Target, a histidine kinase/HSP90-like ATPase domain-containing protein from Micrococcaceae: MSSQFGLRAAAVPESLELIHELLEEVWVGEPGIEPMDRIRFETALIEVASNIIEHSQPASTDPVRFVLAVECEPERLYAEFTDNARPAGIDLGAAELPDDMSGSGRGLALAKVALDQFSYAKEDKGNRWTLLCRRKSAATATR

Starting antibody Fv: VH: QVQLVQSGAEVKKPGASVKVSCKAFGYTFTSYFIHWVRQAPGQGLEWVGWIDPEDGETNYAQKFQGRVTMTRDTSISTAYMELSRLRSDDTAVYYCAREDSRMLAFDIWGQGTMVTVSS VL: DIQMTQSPSSVSASVGDRVTIACRASESVVGILNWYQQRPGKAPQLLIYAGSSLQSGVPSRFSGSGSGTDFTLTINSLQPEDFATYYCQQITFTSSTFGGGTKLEIK

Modelled complex:
């Protein structure tokens, strides 16, 4: 059985709490997700959101906003961020990803390590980030 | 108590324009997107576009680009949709609806405004 | 642009029946899928949001499921008040798209 969760928010630090709240709803709704999968997925979502909050530049006079869509399936956790910012100019396949070495940031490199699939695409009116984590419990369950 | 109240029915000739209003009650108008949706007689729902009342940002369905303008007046908590160069196939009920940002769904709808375009 | 296809376009059923309405997106759903009920002469009302979450006040005989491109609305134990047209909707960052609707008639 699969479920969806969504959030529209401004790209400001306070919105990280909204993402944590959304993920709590996911964990309550899908109690069978293994703790390590929760940690990997949450870590990746927070790092991508922090990147959008810290580094996005407005494409117009409108403030930067994003939509986060989360889809929980029996075998995977899937998320997509879509924003209205200028193109991020990110190559996730590069040997070294841009990172904030001076801050608390674990950066897009940490997100890439935590995920089974991680992609970025430029859109007509912003950016799209796709995050996928395969659920470990389906592969190792004895029950 | 939370509601959207729309302006009354309109009858227009082809080539004219119509402006429909949508007044919000019982909530903070600038905190929620307003969408416009129309329904021709006996037909389904057709999305027209949205406005963010906070800053006036809009996005329109491709079909309506160049003919629709959405505005708002935050001092009276009212959104507007203006459709120009009317044709007979613009005859429809026009709804406004509020998007809840946590649900990403239209949780409150106006009562609808019938717009009839005839010679 | 994403297209939403609903099937069937209409269905007749008896009180107590189980009815399933399908909604298919032309691309994998990157937004949120919602369901609305519209009774004759009334504005639509939110029934299910985010695929499977019931709006406040909606009876538990309604349920939604699906992922990717294929979603369903199920009504268990159909009641006379369920006579209505049902619409699926996808909402994304920039836009919204409705399915063509399914008219449910009670025999």
């Amino acid at each position: 059985m699969s479920s969806q969760f969504g959030l529209r928010a401004a790209a400001v630090p306070e919105s990280l709490e909204l993402i944590h709240e959304l993920l709590e709803e996911v964990w309550v709704g899908e109690p069978g997700i293994e703790p390590m999968d929760r940690i990997r997925f949450e870590t990746a979502l927070i790092e991508v959101a922090s990147n959008i909050i810290e580094h996005s530049q407005p494409a117009s006079t409108d403030p930067v906003r994003f939509v986060l869509a989360v889809e929980c399936e029996p075998e995977r956790l899937y998320a997509e961020f879509t924003d209205n910012a200028r193109p991020a100019g990110i190559d996730l396949g590069a040997a070294e990803l841009p990172d904030d070495m001076s801050g608390s940031g674990r950066g897009l490199a940490l997100a890439k390590v935590a995920l089974d699939q991680f992609s970025y695409a430029k859109e007509d009116k912003g950016n799209r980030w796709t995050l996928l984590c395969r659920r470990k419990s389906a592969a190792t369950a004895t029950r | 108590q939370v509601q959207l109240v729309q302006s009354g029915a309109e009858v227009k000739k082809p080539g004219a324009s119509v402006k429909v209003s949508c007044k919000a009650f019982g909530y903070t108008f600038t905190s929620y997107f307003i969408h416009w949706v129309r329904q021709a007689p006996g037909q389904g729902l057709e999305w027209v576009g949205w406005i963010d009342p906070e800053d006036g940002e809009t996005n329109y369905a491709q079909k309506f680009q160049g003919r629709v303008t959405m505005t708002r007046d935050t001092s009276i908590s009212t959104a507007y949709m203006e459709l120009s160069r009317l044709r007979s196939d613009d005859t429809a009920v026009y709804y406004c609806a509020r998007e809840d940002s946590r649900m990403l769904a239209f949780d409150i709808w106006g009562q609808g405004t019938m717009v009839t375009v005839s010679s | 642009d994403i297209q939403m296809t609903q099937s069937p376009s209409s269905v007749s059923a008896s009180v107590g029946d189980r009815v399933t309405i399908a909604c298919r997106a032309s691309e994998s759903v990157v937004g949120i899928l919602n369901w609305y009920q519209q009774r004759p002469g009334k504005a639509p009302q939110l029934l299910i949001y985010a695929g499977s979450s019931l709006q406040s006040g909606v009876p538990s005989r309604f349920s939604g499921s699906g992922s990717g491109t294929d979603f369903t609305l199920t009504i268990n134990s159909l009641q006379p008040e369920d006579f209505a047209t049902y619409y699926c909707q996808q909402i994304t960052f920039t836009s919204s798209t409705f399915g063509g609707g399914t008219k449910l008639e009670i025999k």

The site centered on the target's N-terminal strand, Gln4 to Arg8, and extended over nearby strands, loops and a helix bearing Glu21 and Glu25. Antibody residues are marked HC (heavy chain) or LC (light chain) and numbered sequentially along each chain; unmarked residues are the target's. All complexes were modeled, and the binding outcomes drawn from them were predictions, not measurements. Each variant was compared with its parent, the best design up to that point.

## Variant 1: LC 30

LC p.Val30Tyr enlarged a CDR-L1 side chain that rested against Glu80. The mutation was predicted to be tolerated, with no clear gain, and was not kept. The tyrosine reached Arg128 as well as Glu80, but the extra contact apparently added little.

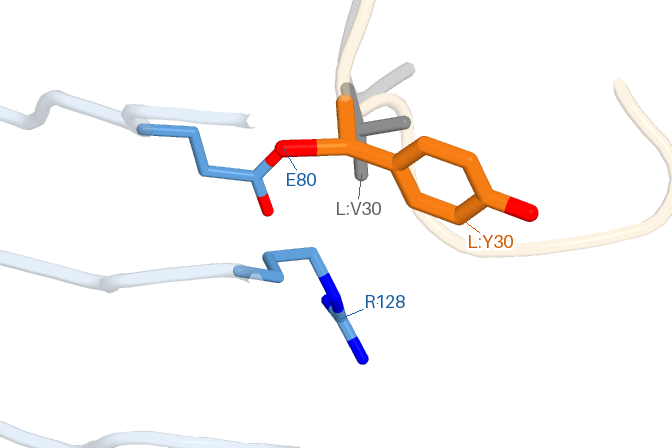
LC p.Val30Tyr beside Glu80 and Arg128, with the old side chain gray, the new one orange and target residues blue. Dashes in these pictures mark polar contacts in a single prediction; only those that persist from model to model count as bonds in the text.

## Variant 2: HC 101

HC p.Ser101Thr added a methyl group where the CDR-H3 backbone hydrogen-bonded to the backbone of Arg8. This variant was expected to be a weaker binder and was dropped. It could not be placed reliably on the target; a β-branched side chain may have disturbed the backbone pairing.

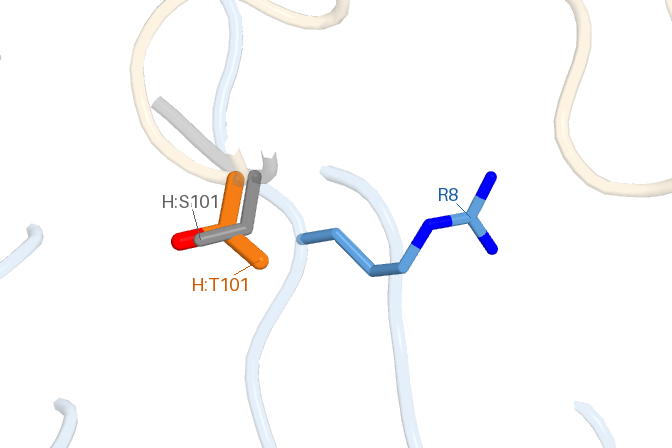
HC p.Ser101Thr next to Arg8.

## Variant 3: HC 104 and LC 93

HC p.Leu104Phe + LC p.Phe93Thr altered both CDR3 loops. The leucine lay across Gly6, Leu7 and Arg8, while the phenylalanine covered Arg65 to Val67 and Thr82 to Asn84, its backbone bonding to Arg8. The pair was predicted to be severely damaging, and the parent stood. No dependable binding geometry emerged. Crowding at the strand, loss of the broad aromatic contact, or both could have been responsible.

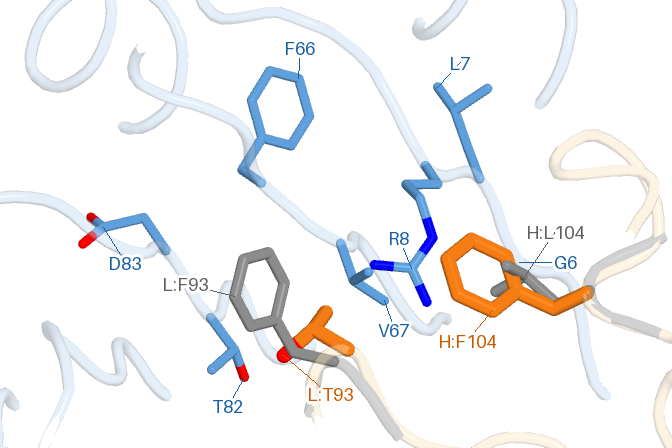
HC p.Leu104Phe + LC p.Phe93Thr overlaid on the parent's pose, with Gly6 to Arg8, Phe66, Val67, Thr82 and Asp83.

## Variant 4: LC 94

LC p.Thr94His replaced a CDR-L3 residue that had no consistent contact with the target. The result was expected to be a much stronger binder and became the parent. The histidine packed against Lys125, suggesting that its ring spanned a gap the shorter threonine had left open.

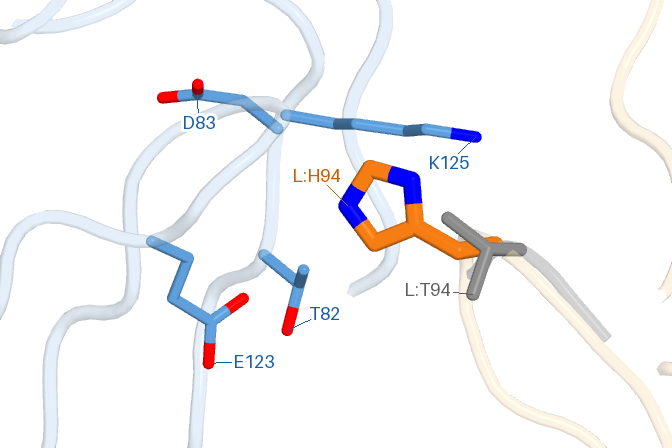
LC p.Thr94His near Thr82, Asp83, Glu123 and Lys125.

## Variant 5: HC 33 and HC 101

HC p.Phe33Lys + HC p.Ser101Trp changed neighbors of Arg8. The CDR-H1 phenylalanine touched both Arg8 and Arg65, and the serine leaned on Arg8 while pairing with its backbone. Predicted to be highly damaging, the combination was discarded. Its position on the target was uncertain, but a lysine could have repelled the arginines, and a tryptophan may not have fitted.

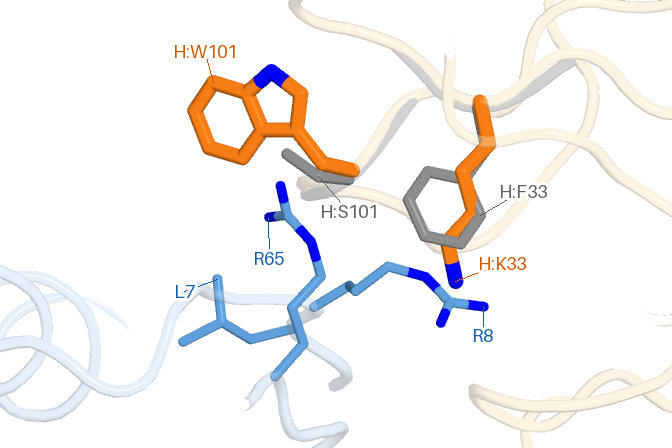
HC p.Phe33Lys + HC p.Ser101Trp superimposed on the parent's pose, with Leu7, Arg8 and Arg65.

## Variant 6: LC 31

LC p.Gly31Ser added a side chain where the CDR-L1 backbone hydrogen-bonded to Gln4. Predicted binding was essentially unchanged, so the glycine stayed. The bond survived, as might be expected of a main-chain interaction, although LC Ile32 lost its packing against Gln4.

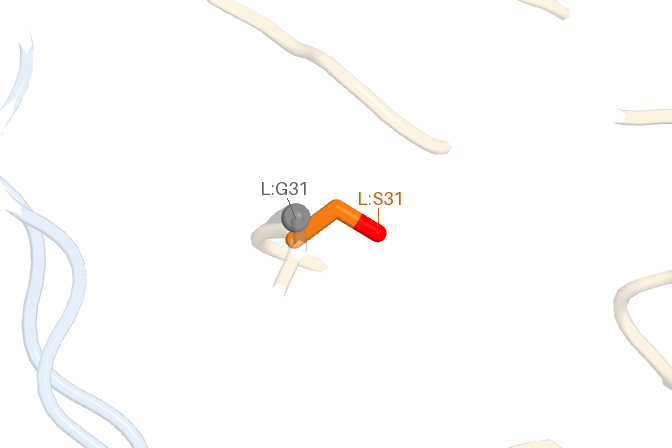
LC p.Gly31Ser, with no target residue near enough to be drawn.

## Variant 7: HC 99

LC His94 remained in place as HC p.Glu99Tyr replaced the CDR-H3 carboxylate that formed a salt bridge with Arg8. The variant was expected to be a far weaker binder and was set aside. Modeling gave no trustworthy arrangement of the complex. A bulky, neutral ring was probably a poor substitute for the arginine's charge partner.

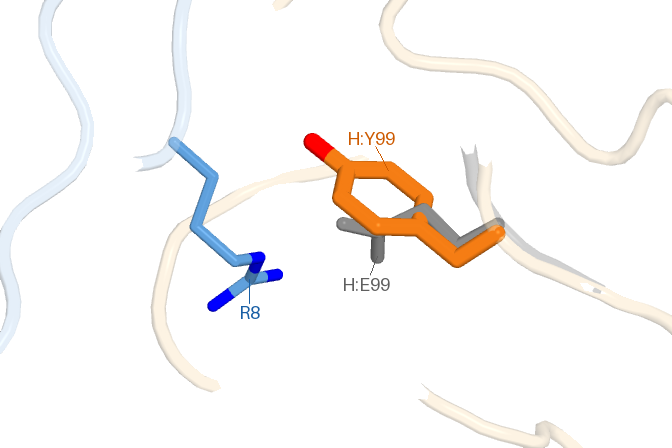
HC p.Glu99Tyr laid onto the parent's pose beside Arg8.

## Variant 8: LC 51

LC p.Gly51Arg put a long, basic side chain at a CDR-L2 position that had only grazed Gln4. It was predicted to be advantageous and was carried forward. The arginine formed a salt bridge with Glu71, hydrogen-bonded to Ser2 and lay against Gln4. These gains seemingly outweighed the loss of framework contacts from LC Gly68 to Glu71 and from LC Phe71 to Gln4.

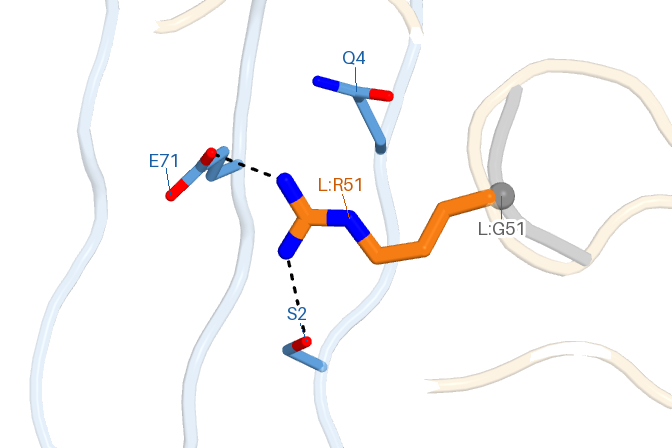
LC p.Gly51Arg among Ser2, Gln4 and Glu71.

## Variant 9: HC 33 and HC 102

HC p.Phe33Gln + HC p.Arg102Leu removed the ring that touched Arg8 and Arg65, along with a CDR-H3 salt bridge to Glu25. A much weaker binder was expected, and neither mutation was kept. The glutamine retained only Arg8, and the leucine merely brushed Gly6 and Leu7. Either the reduced packing or the lost link to the acidic helix could have explained the decline.

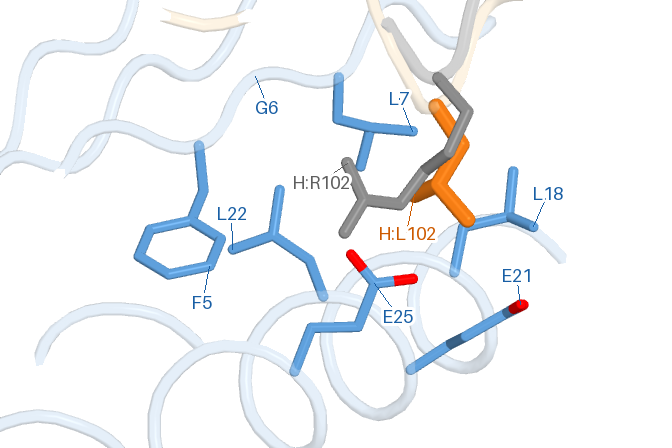
HC p.Arg102Leu with Phe5 to Leu7, Leu18, Glu21, Leu22 and Glu25.

## Variant 10: LC 32

LC p.Ile32Gln introduced an amide where CDR-L1 packed against Gln4, Gly6 and Ala69. The mutation was predicted to be very damaging and was rejected. The glutamine kept Gln4 and bonded to the Phe5 backbone, but gave up Gly6 and Ala69. The new hydrogen bond apparently could not repay the lost nonpolar fit.

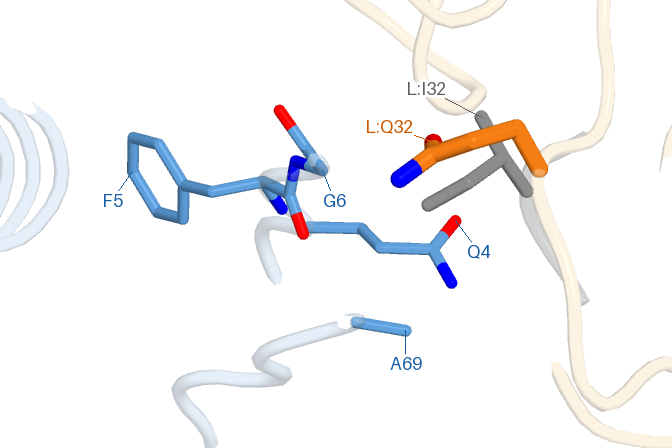
LC p.Ile32Gln facing Gln4, Phe5, Gly6 and Ala69.

## Variant 11: HC 104

HC p.Leu104Tyr replaced the leucine that, in this parent, sat against Gly6, Leu7 and Val67. The variant was expected to bind far more weakly, so the leucine stayed. No reliable pose was obtained. Together with variant 3, this suggested too little room for an aromatic ring, though only here was the position changed alone.

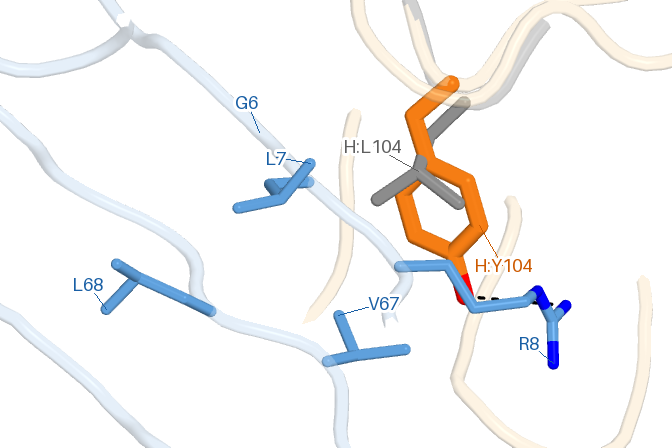
HC p.Leu104Tyr near Gly6 to Arg8, Val67 and Leu68.

## Variant 12: HC 99 and LC 93

HC p.Glu99Asp + LC p.Phe93Asn shortened the salt-bridge partner of Arg8 and removed the ring spanning Arg65 to Val67 and Thr82 to Asn84. Together they were predicted to be strongly damaging and were not adopted. The aspartate kept the bridge but no longer packed against Arg8. The asparagine bonded to the Arg65 backbone but lost Thr82, Asn84 and the backbone bond to Arg8. Poorer packing at either position was a plausible cause.

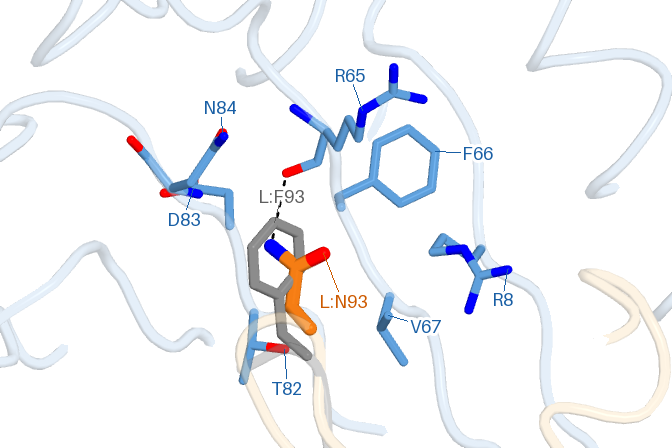
LC p.Phe93Asn with Arg8, Arg65 to Val67 and Thr82 to Asn84.

## Variant 13: LC 29 and LC 53

LC p.Val29Arg + LC p.Ser53Lys replaced a CDR-L1 valine that scarcely reached Glu80 and a CDR-L2 serine with no lasting target contact. This variant was expected to be a stronger binder and took over as parent. The arginine formed salt bridges with Glu80 and Glu123, despite lying against the like-charged Arg128. The lysine bonded to the Gln4 backbone and rested on Phe5. Either or both may have helped by extending the interface.

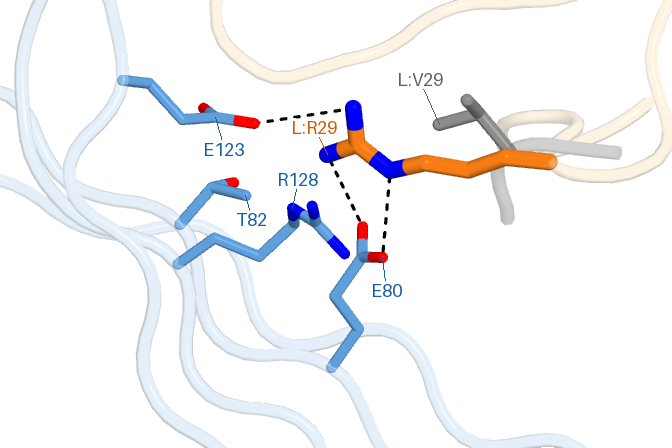
LC p.Val29Arg beside Glu80, Thr82, Glu123 and Arg128.

## Variant 14: LC 32

LC p.Ile32Thr kept β-branching but shrank the side chain that packed against Gln4 and Gly6. It was predicted to be severely damaging, and the parent was retained. The threonine only skimmed those residues, and some HC contacts with Arg8, Arg65 and Asn84 also disappeared. As with glutamine, a more polar residue seemed unable to reproduce the isoleucine's fit.

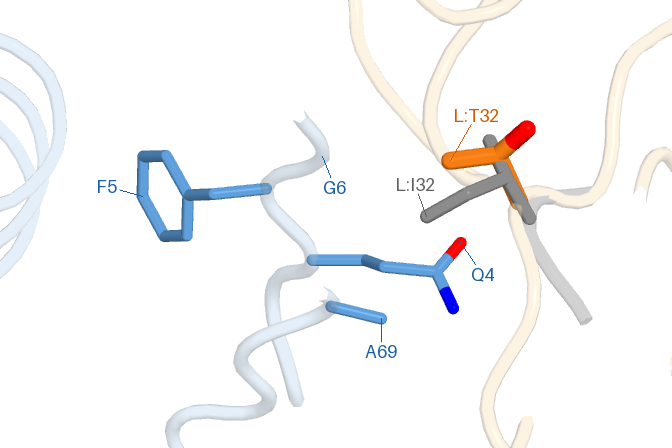
LC p.Ile32Thr opposite Gln4, Phe5, Gly6 and Ala69.

## Variant 15: HC 52 and LC 51

HC p.Asp52Tyr + LC p.Arg51Tyr exchanged charges for rings. The CDR-H2 aspartate formed a salt bridge with Arg65, while the arginine paired with Glu71 and bonded to Ser2 and Gln4. Expected to be a much weaker binder, the variant went no further. The HC tyrosine lay on Arg65, and the LC tyrosine covered Ser2 to Gln4 and hydrogen-bonded to Glu71. Such contacts probably could not replace charge pairing at one or both positions.

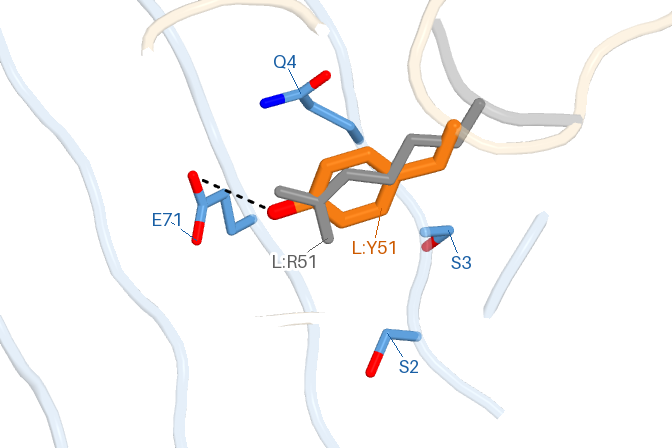
LC p.Arg51Tyr with Ser2, Ser3, Gln4 and Glu71.

## Variant 16: LC 53

LC p.Lys53Val shortened the residue that reached Phe5 and the Gln4 backbone. The mutation was predicted to be damaging, so the lysine remained. Valine made no stable target contact, and LC Arg51 lost its bond to Gln4. The lysine's reach and hydrogen-bonding ability therefore appeared to matter.

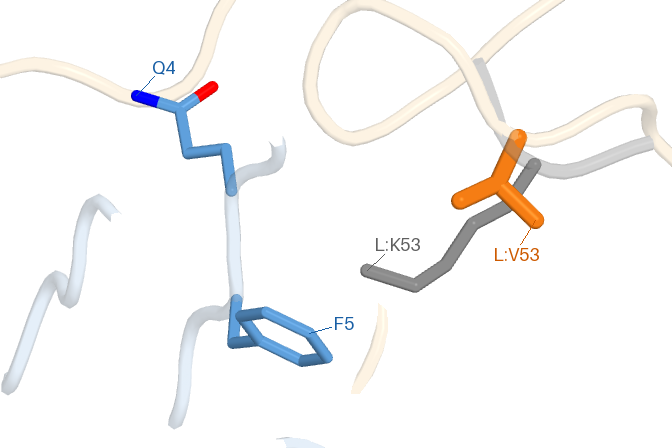
LC p.Lys53Val near Gln4 and Phe5.

## The resulting design

The best design overall was variant 13: VH: QVQLVQSGAEVKKPGASVKVSCKAFGYTFTSYFIHWVRQAPGQGLEWVGWIDPEDGETNYAQKFQGRVTMTRDTSISTAYMELSRLRSDDTAVYYCAREDSRMLAFDIWGQGTMVTVSS VL: DIQMTQSPSSVSASVGDRVTIACRASESRVGILNWYQQRPGKAPQLLIYARSKLQSGVPSRFSGSGSGTDFTLTINSLQPEDFATYYCQQITFHSSTFGGGTKLEIK

It carried LC p.Val29Arg + LC p.Gly51Arg + LC p.Ser53Lys + LC p.Thr94His and was expected to be a far stronger binder than the starting Fv, with a confidently modeled interface.

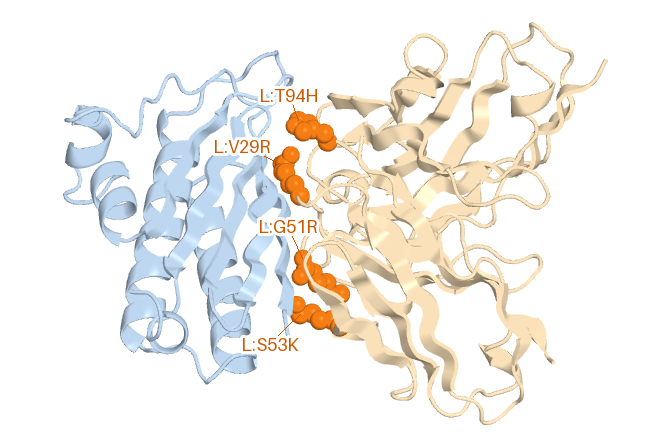
The final complex, with the target pale blue, the binder pale orange and side chains that differ from the start as orange spheres.

The predictions favored a close fit along the target's N-terminal strand: aliphatic side chains at LC 32 and HC 104, glutamate at HC 99 against Arg8, and a small serine at HC 101. Phenylalanines at HC 33 and LC 93, aspartate at HC 52 and arginine at HC 102 also looked worth keeping, although each was changed only alongside another mutation.

Around that core, the predictions favored histidine at LC 94 against Lys125, arginine at LC 51 against Glu71, and lysine at LC 53 reaching Gln4 and Phe5. Arginine at LC 29 complemented Glu80 and Glu123 but was never tested alone, and LC 30 and LC 31 tolerated the substitutions tried without benefit. The changes to avoid were polar residues at LC 32, added bulk at HC 99, HC 101 or HC 104, and probably any trade of a salt bridge for neutral packing.